Mutating an antibody Fv against a DUF2846 domain-containing protein from Bacteroidota

Target (residues written without a prefix): MKAFKLIALFAYLITGSFTAFSQTNAGQVYLIRSTGYTGSAVNYSFYIDDQLICKLKNKSFSIHDLGAGEHTLSVVSGGLSTGKKSPPLKIMVAEGKTNYVSVVSTQSGYANKITCQEITQNSAEPVLAKAKEKKDCLSK

Starting Fv (heavy chain H: and light chain L:, each numbered sequentially): VH: QVQLQQPGAELVKPGASVKVSCKASGYIFTDVSMYWVKQRPGQGLEWIGRIDPDDGETNYNQKFKGKATLTVDKSSSTAYMQLSSLTSEDSAVYYCAITLFTNEILTDYWGQGTSVTVSS VL: DIVMTQSQKFMSTSVGDRVSVTCKASQNIGKYLAWYQQKPGQSPKALIYSASNRFSGVPDRFTGSGSGTDFTLTISNVQSEDLAEYFCQQQKDEPRTFGAGTKLELK

The predicted pose of the binder on its target:
């Protein structure tokens, strides 16, 4: 009787802790690159929380699991080691939810700037349908 | 300084193969796709194909499938184009080229070209 | 494949003139059009991308215009160093096909 109650309590604590710990940790972020043909030959480097996460070619995307909370995203055109990251985009990741982040290109005179922009699922779906998933990113 | 270095000339016999090199420097080789262009004397420019050095993915102009094969060597930052079953129609100048952003400004870079001469 | 047509193989001009090189695509390519300059014995040099945007170091006397199927490269105040062959290239689809070229000559 006493040994059975202790085993049941022990199992409850282990199960409860493990379940609660695993449920608090992750949402998904899609990194989407579908830029025009200008510069399409250059891979873009995507940074999450200042860490290089993936290099994406045009018409590609990658999927990343991130802990719930605030994250920053930035992008830089590849090719040169001295490239300047875009200003960071702040996103809020919620457990069990999905964020979609795309690259935006703006032209000013001779300069072409790239930045990250959060988009809706409805805006992302047509782009993703024509894009190729990259599964071998540097980090997830 | 971005540079694409090609050999100046290749003299080859009909029916043989030739491998034209393009040695890249001054940029991150695996970040930038490279494309190849053919120009016959007095003729226009023909796009041959593209290779992504990161994963080796290629796309060829249908006209050059079976004629041209694009490869890279990441360790030496060198791209190669092999031309097979050479005929006089393959006598041309062959260029490698890239386009990349430098400080958000788009810039192109071309090799000096390799003159391939097919003669018996 | 998308066919690019430059109807004029040769164009004669004088220093100081304005000249326009035309290019027609066999289907709608939006603004995905580049212009290249090639001088004798040299590699091609990109002048214009996205129909109207100059590459770094290209003088502002070179202007690109058009969209869809009809495109124009205009050279204002032609200089002697502008004597070259000019090629358009569509960049909408691969293969990224070129026009046959237009050679600019002095009168």
């Amino acid at each position: 009787m006493k040994a059975f109650k202790l085993i049941a309590l022990f199992a409850y604590l282990i199960t409860g802790s493990f379940t609660a710990f695993s449920q608090t940790n992750a949402g998904q972020v899609y990194l989407i690159r579908s830029t025009g043909y200008t510069g399409s030959a250059v891979n873009y480097s995507f940074y999450i929380d200042d860490q290089l996460i993936c290099k994406l070619k045009n018409k590609s995307f990658s999927i990343h699991d991130l802990g719930a909370g605030e994250h920053t995203l930035s992008v830089v055109s590849g090719g040169l080691s001295t490239g300047k990251k875009s200003p960071p985009l702040k996103i809020m990741v919620a457990e069990g939810k999905t964020n979609y982040v795309s690259v935006v290109s703006t032209q000013s005179g001779y300069a072409n700037k790239i930045t990250c922009q959060e988009i809706t699922q409805n805006s992302a779906e047509p782009v993703l349908a024509k894009a190729k998933e990259k599964k071998d990113c540097l980090s997830k | 300084q971005v540079q694409l270095q090609q050999p100046g000339a290749e003299l080859v016999k009909p029916g043989a193969s030739v491998k034209v090199s393009c040695k890249a420097s001054g940029y991150i080789f695996t970040d930038v796709s490279m494309y190849w262009v053919k120009q016959r004397p007095g003729q226009g420019l023909e796009w041959i194909g593209r290779i992504d050095p990161d994963d080796g993915e290629t796309n060829y102009n249908q006209k050059f499938k079976g004629k041209a094969t694009l490869t890279v060597d990441k360790s030496s930052s060198t791209a190669y184009m092999q031309l097979s079953s050479l005929t006089s129609e393959d006598s041309a100048v062959y260029y490698c080229a890239i386009t990349l952003f430098t400080n958000e400004i788009l810039t192109d870079y071309w090799g000096q070209g390799t003159s391939v001469t097919v003669s018996s | 494949d998308i066919v690019m047509t430059q109807s004029q193989k040769f164009m004669s001009t004088s220093v100081g003139d304005r000249v326009s090189v035309t290019c027609k695509a066999s289907q709608n390519i939006g603004k995905y059009l580049a212009w290249y300059q090639q001088k004798p014995g040299q590699s091609p040099k990109a002048l214009i991308y996205s129909a109207s945007n100059r590459f770094s170091g290209v003088p502002d006397r070179f202007t690109g215009s058009g969209s869809g199927t009809d495109f124009t490269l205009t050279i204002s105040n032609v200089q002697s160093e502008d004597l070259a062959e000019y090629f358009c290239q569509q960049q909408k689809d691969e293969p990224r096909t070129f026009g046959a070229g237009t050679k600019l000559e002095l009168k």

All structures and outcomes here are computed predictions, and none has been tested experimentally.

Trial 1. For H:Y27D/H:I105P, the predicted change in binding was a large decrease. H:Tyr27 had grazed Gly79 and Leu80, and H:Ile105 had rested against Tyr110. The variant could not be placed reliably on the target, so neither mutation could be singled out. The starting design remained the incumbent, the best so far.

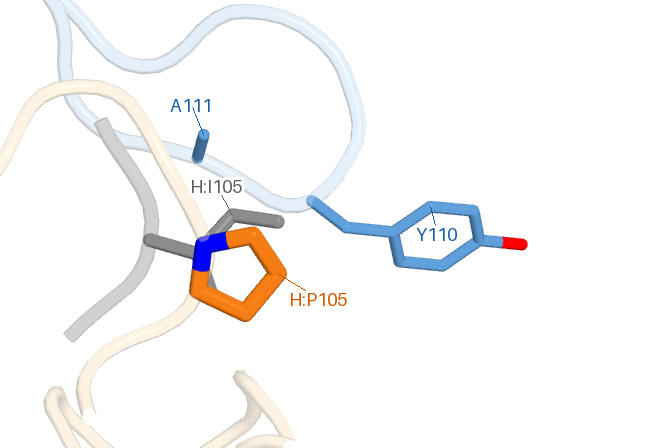
H:I105P near Tyr110 and Ala111, with the old side chain gray, the new one orange and target residues blue. Only one of the repeated predictions is pictured each time, with dashes for its possible hydrogen bonds; the text goes by what most predictions agree on, which may be fewer bonds.

Trial 2. In silico, H:V32M/H:L100M/H:F101H lowered affinity relative to the incumbent. Both methionines added contact, but H:His101, although hydrogen-bonded to Ser77 and Asn112, kept only Thr38 of the four residues H:Phe101 had pressed against. The H:Glu104 backbone bond to Asn112 also disappeared. This patch may prefer a nonpolar ring.

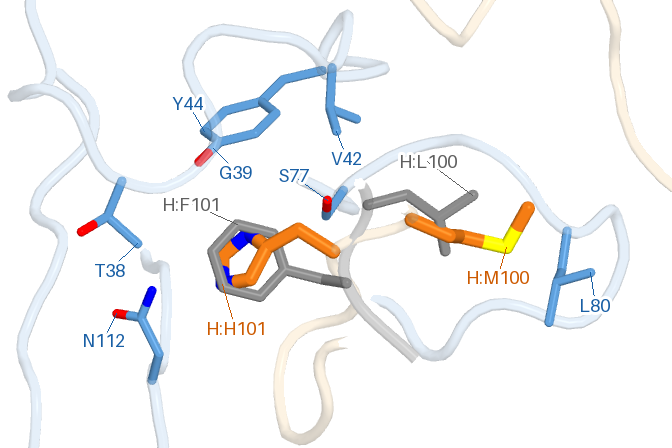
H:F101H and H:L100M near Thr38, Gly39, Ser77, Leu80 and Asn112.

Trial 3. H:Y27N/H:D31E/H:D55N was likely a major setback, yielding no dependable model of the complex. In CDR-H1, H:Asp31 had formed a salt bridge with Lys55 and hydrogen bonds to the Asn43 and Gly79 backbones, a network that a longer glutamate might strain. Asparagine could not reproduce the H:Asp55 salt bridge to Lys57.

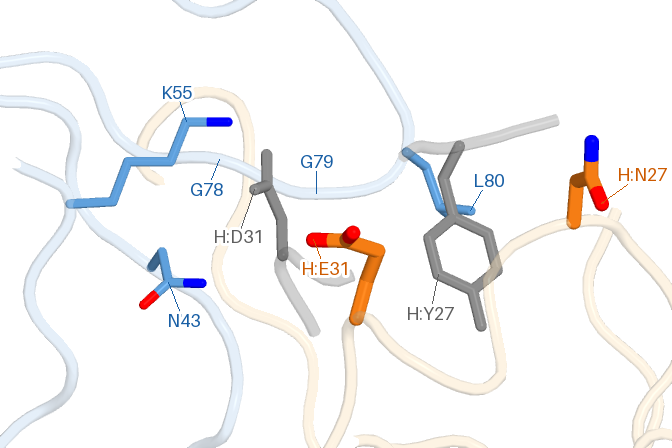
H:D31E and H:Y27N near Asn43, Lys55, Gly78 and Gly79.

Trial 4. When H:I28Q/H:S33V/H:E104N was applied, predicted binding went down. H:Gln28 and H:Val33 preserved the backbone bonds to Gly79 and Ala41. H:Asn104 lay against Ala111 but lacked the backbone bond H:Glu104 had made with Asn112, a plausible cause of the decline.

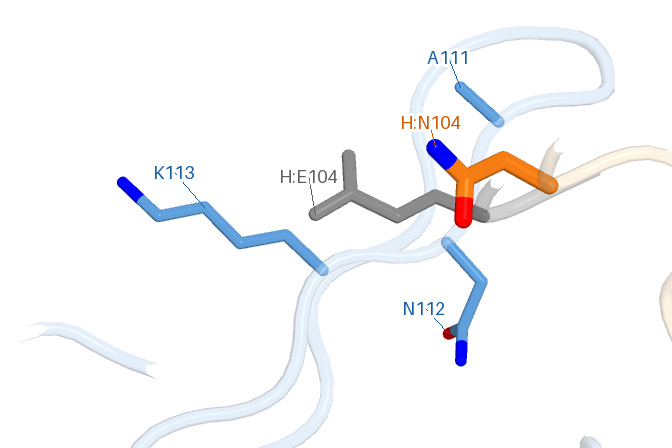
H:E104N near Ala111, Asn112 and Lys113.

Trial 5. Assessed computationally, H:I28L performed like the incumbent and was not adopted. Leucine matched isoleucine's contact and backbone bond with Gly79, as suits a similar side chain. The hydrogen bond from L:Tyr49 to Gln107 vanished without evident cost.

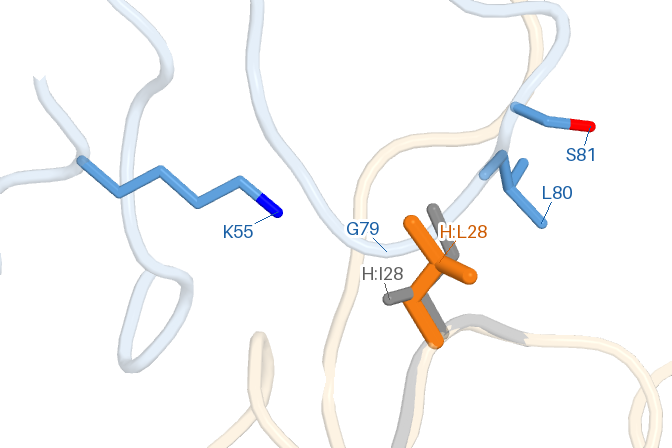
H:I28L near Gly79, Leu80 and Ser81.

Trial 6. In the H:D52Y/L:Y49R variant, predicted recognition of the target was improved, and it became the incumbent. In CDR-H2, H:Tyr52 exchanged a salt bridge with Lys57 for close contact with that residue; an aromatic ring can suit lysine's long hydrocarbon stem. At a framework position, L:Arg49 gave up the bond to Gln107 and only brushed Asn112. H:Glu57 lost its bridge to Lys132. The tyrosine seemed the likelier contributor, though this trial could not separate the two.

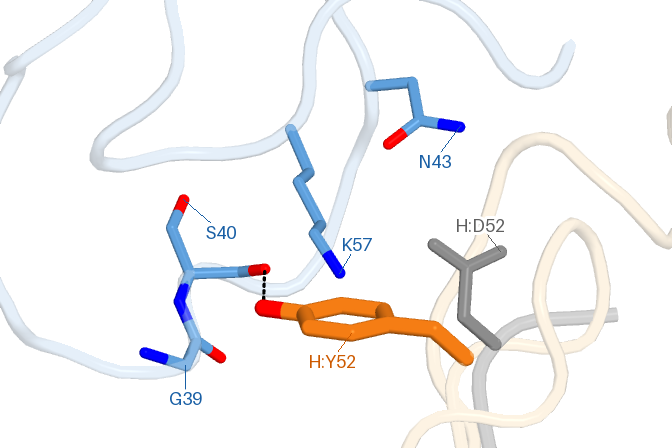
H:D52Y near Asn43 and Lys57.

Trial 7. The computed effect of H:D31F/H:Y52R/H:L100F was a steep drop in binding, with no trustworthy placement on the target. Phenylalanine could not replace the H:Asp31 salt bridge to Lys55, and arginine put positive charge where H:Tyr52 had met Lys57. Either could have hurt, as could extra bulk where H:Leu100 had touched Leu80.

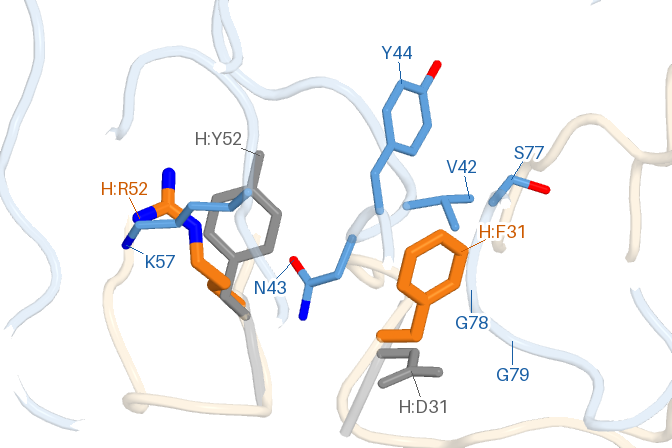
H:D31F and H:Y52R laid onto the incumbent's pose, near Asn43, Lys57, Gly78 and Gly79.

Trial 8. In the model, H:Y52N reduced affinity. Tyrosine had lain against Lys57, whereas the smaller asparagine scarcely reached Lys57 or Asn43. Because this was the only mutation, it suggested that the ring's surface mattered.

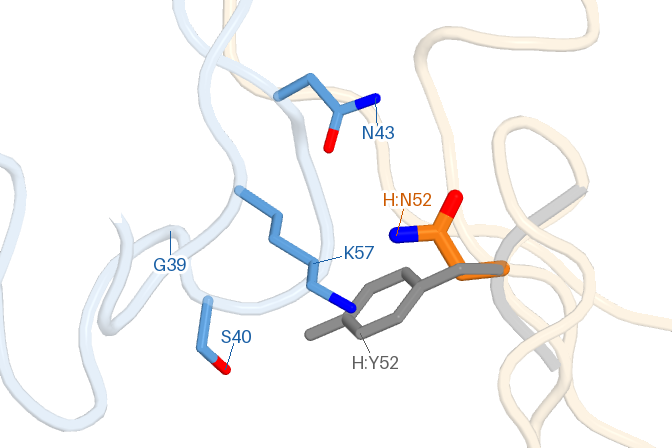
H:Y52N near Asn43 and Lys57.

Trial 9. H:T102I was likely an improvement, and it was carried forward. Both side chains touched Leu80, but isoleucine replaced threonine's hydroxyl with hydrocarbon, presumably a better partner for leucine. Elsewhere, H:Ile28 gained contact with Ser81 and H:Glu104 formed a salt bridge with Lys113.

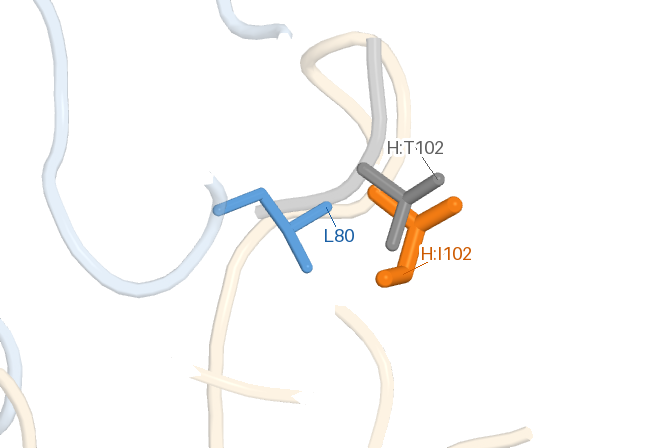
H:T102I beside Leu80.

Trial 10. With H:F101N/H:I105V/L:S50K applied, modelled binding fell below the incumbent's. H:Asn101 touched Ser77 and bonded to the Asn112 backbone but surrendered the ring's contacts with Thr38 and Gly39. H:Val105 still met Tyr110, and L:Lys50 stayed marginal. H:Leu100 lost Gly79 and Leu80, and the Lys113 bridge broke. Again, a polar residue at H:101 accompanied a decline.

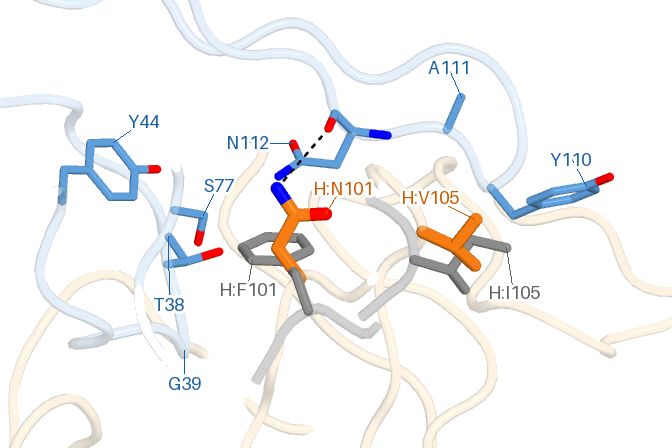
H:F101N and H:I105V near Thr38, Gly39, Ser77, Tyr110 and Asn112.

Trial 11. On assessment, H:Y27D/H:Y52H/L:Y32L was predicted to underperform the incumbent by a wide margin. H:His52 retained the hydrogen bond tyrosine had by then made to Asn43, but not the contact with Lys57. L:Leu32 still met Tyr37. H:Asp27 made no lasting contact, and neighboring H:Ile28 lost its Gly79 backbone bond and its contact with Ser81. This hinted that H:Tyr27 supported the shape of CDR-H1.

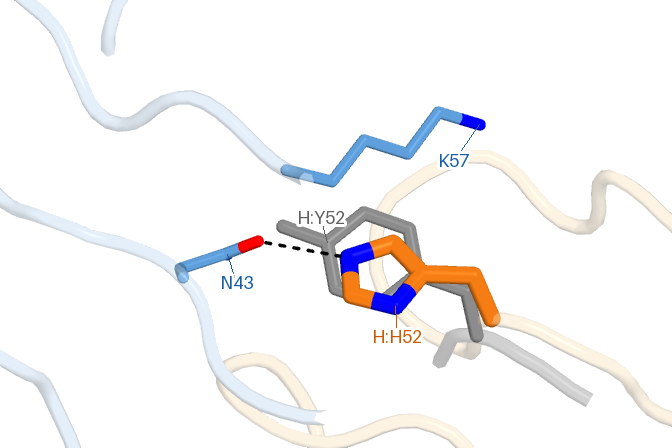
H:Y52H near Asn43 and Lys57.

Trial 12. In the H:T99I/H:L106P/L:R96Y variant, computed recognition was better than in the incumbent, and all three mutations were kept. In CDR-L3, L:Tyr96 traded arginine's hydrogen bond to Ser40 for contact with Tyr37, pairing two aromatics. H:Ile99 and H:Pro106 only skimmed the target but may have adjusted CDR-H3: H:Phe101 gained Val42 and H:Ile105 gained Ala111, while H:Leu100 left Leu80. The credit could not be divided.

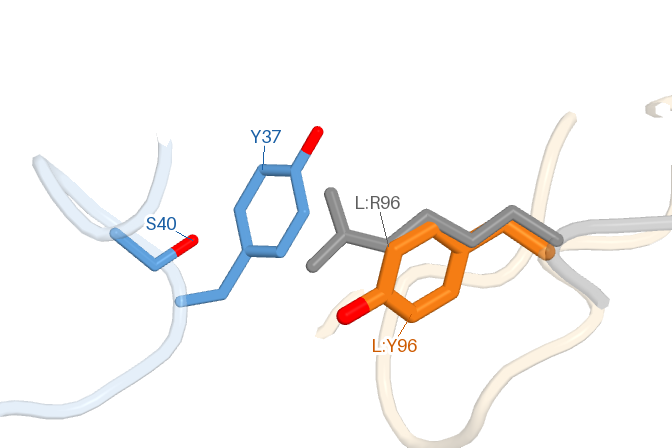
L:R96Y near Tyr37 and Ser40.

Trial 13. The predicted change in binding for H:I28L/H:T30F was a decrease. H:Leu28 held Gly79 and Leu80 but missed Ser81, while H:Phe30, like threonine, hardly reached Asn43. H:I28L had been neutral before the Ser81 contact arose, so either that loss or the added ring might have been responsible.

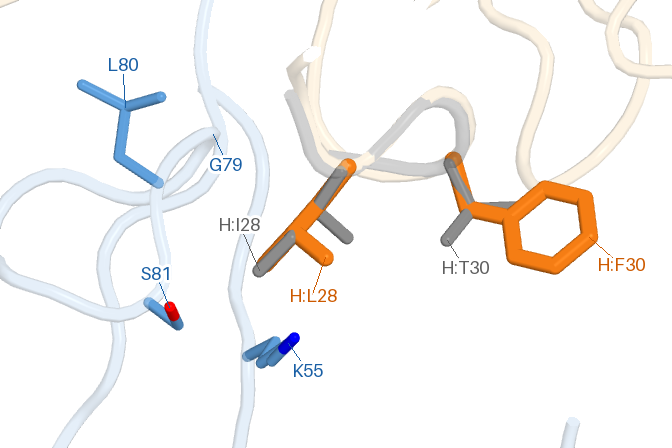
H:I28L and H:T30F near Lys55, Gly79, Leu80 and Ser81.

Trial 14. In silico, H:I28Y/L:Y96M weakened affinity. H:Tyr28 kept isoleucine's contacts, but L:Met96 found no steady partner where tyrosine had met Tyr37, and H:Ile102 lost Leu80. The missing aromatic pairing was a plausible explanation, though it was not isolated.

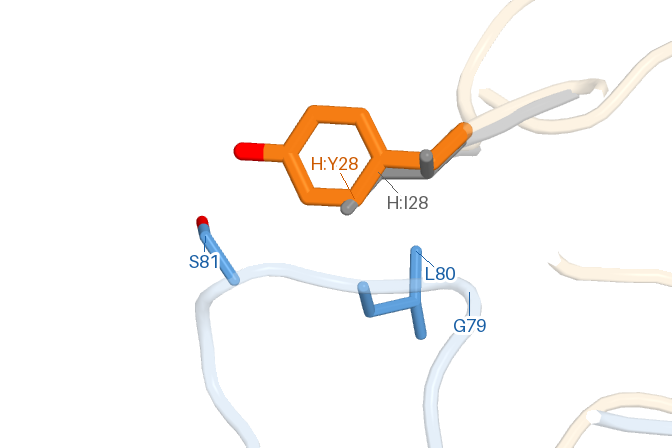
H:I28Y near Gly79, Leu80 and Ser81.

Trial 15. H:Y52D was likely a setback. Aspartate restored the original salt bridge to Lys57 but forfeited tyrosine's hydrogen bond to Asn43 and its snug fit against both residues. H:Asp31 also lost some of its hold on Asn43. This single reversion indicated that the ring was worth more here than the charge.

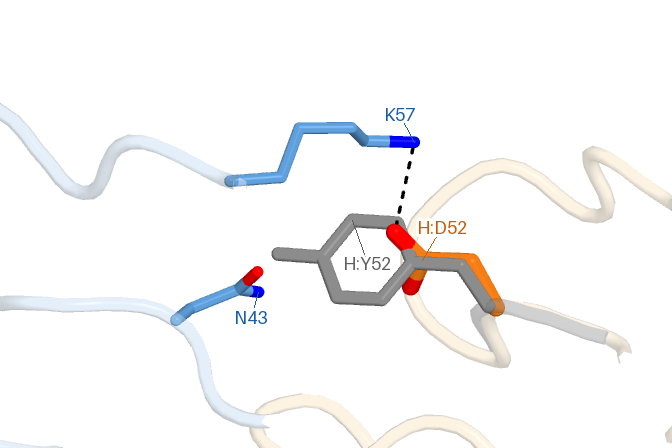
H:Y52D near Asn43 and Lys57.

The best design, from trial 12, carried H:D52Y/H:T99I/H:T102I/H:L106P/L:Y49R/L:R96Y. It had a confidently modelled interface and was predicted to bind far better than the starting Fv.

Final sequence: VH: QVQLQQPGAELVKPGASVKVSCKASGYIFTDVSMYWVKQRPGQGLEWIGRIYPDDGETNYNQKFKGKATLTVDKSSSTAYMQLSSLTSEDSAVYYCAIILFINEIPTDYWGQGTSVTVSS VL: DIVMTQSQKFMSTSVGDRVSVTCKASQNIGKYLAWYQQKPGQSPKALIRSASNRFSGVPDRFTGSGSGTDFTLTISNVQSEDLAEYFCQQQKDEPYTFGAGTKLELK

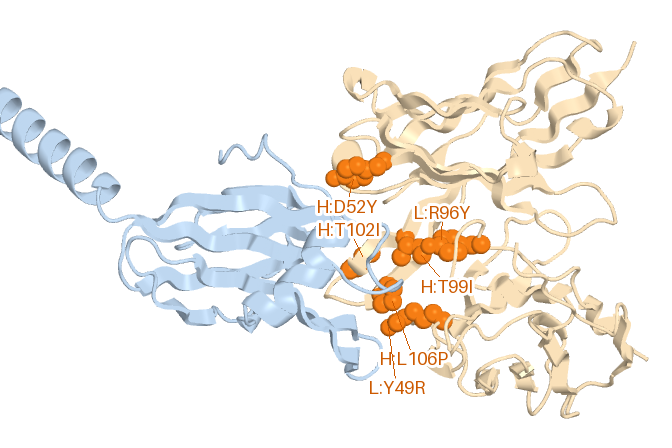
The final complex, with the target pale blue, the binder pale orange and side chains that differ from the start as orange spheres.

Against this target, the predictions most clearly favored tyrosine at H:52, against Asn43 and Lys57, and isoleucine at H:102, against Leu80. Evidence from combined mutations also favored phenylalanine at H:101, over Thr38, Gly39 and Asn112, and tyrosine at L:96, beside Tyr37. Hydrophobic H:Ile28 and H:Ile105 covered Gly79 to Ser81 and Tyr110 to Ala111, respectively.

The best model paired the target's lysines with acidic side chains: H:Asp31 with Lys55, H:Asp54 with Lys134, H:Asp55 and H:Glu57 with Lys57, and H:Glu104 with Lys113. It also retained backbone bonds from H:28, H:31, H:33 and H:104 to Gly79, Asn43, Ala41 and Asn112.

The predictions argued against small polar residues at H:52 and, less directly, polar replacements at H:101. Every variant that replaced H:Tyr27 or H:Asp31 fared far worse, although always alongside other mutations, so the modelling favored leaving both in place.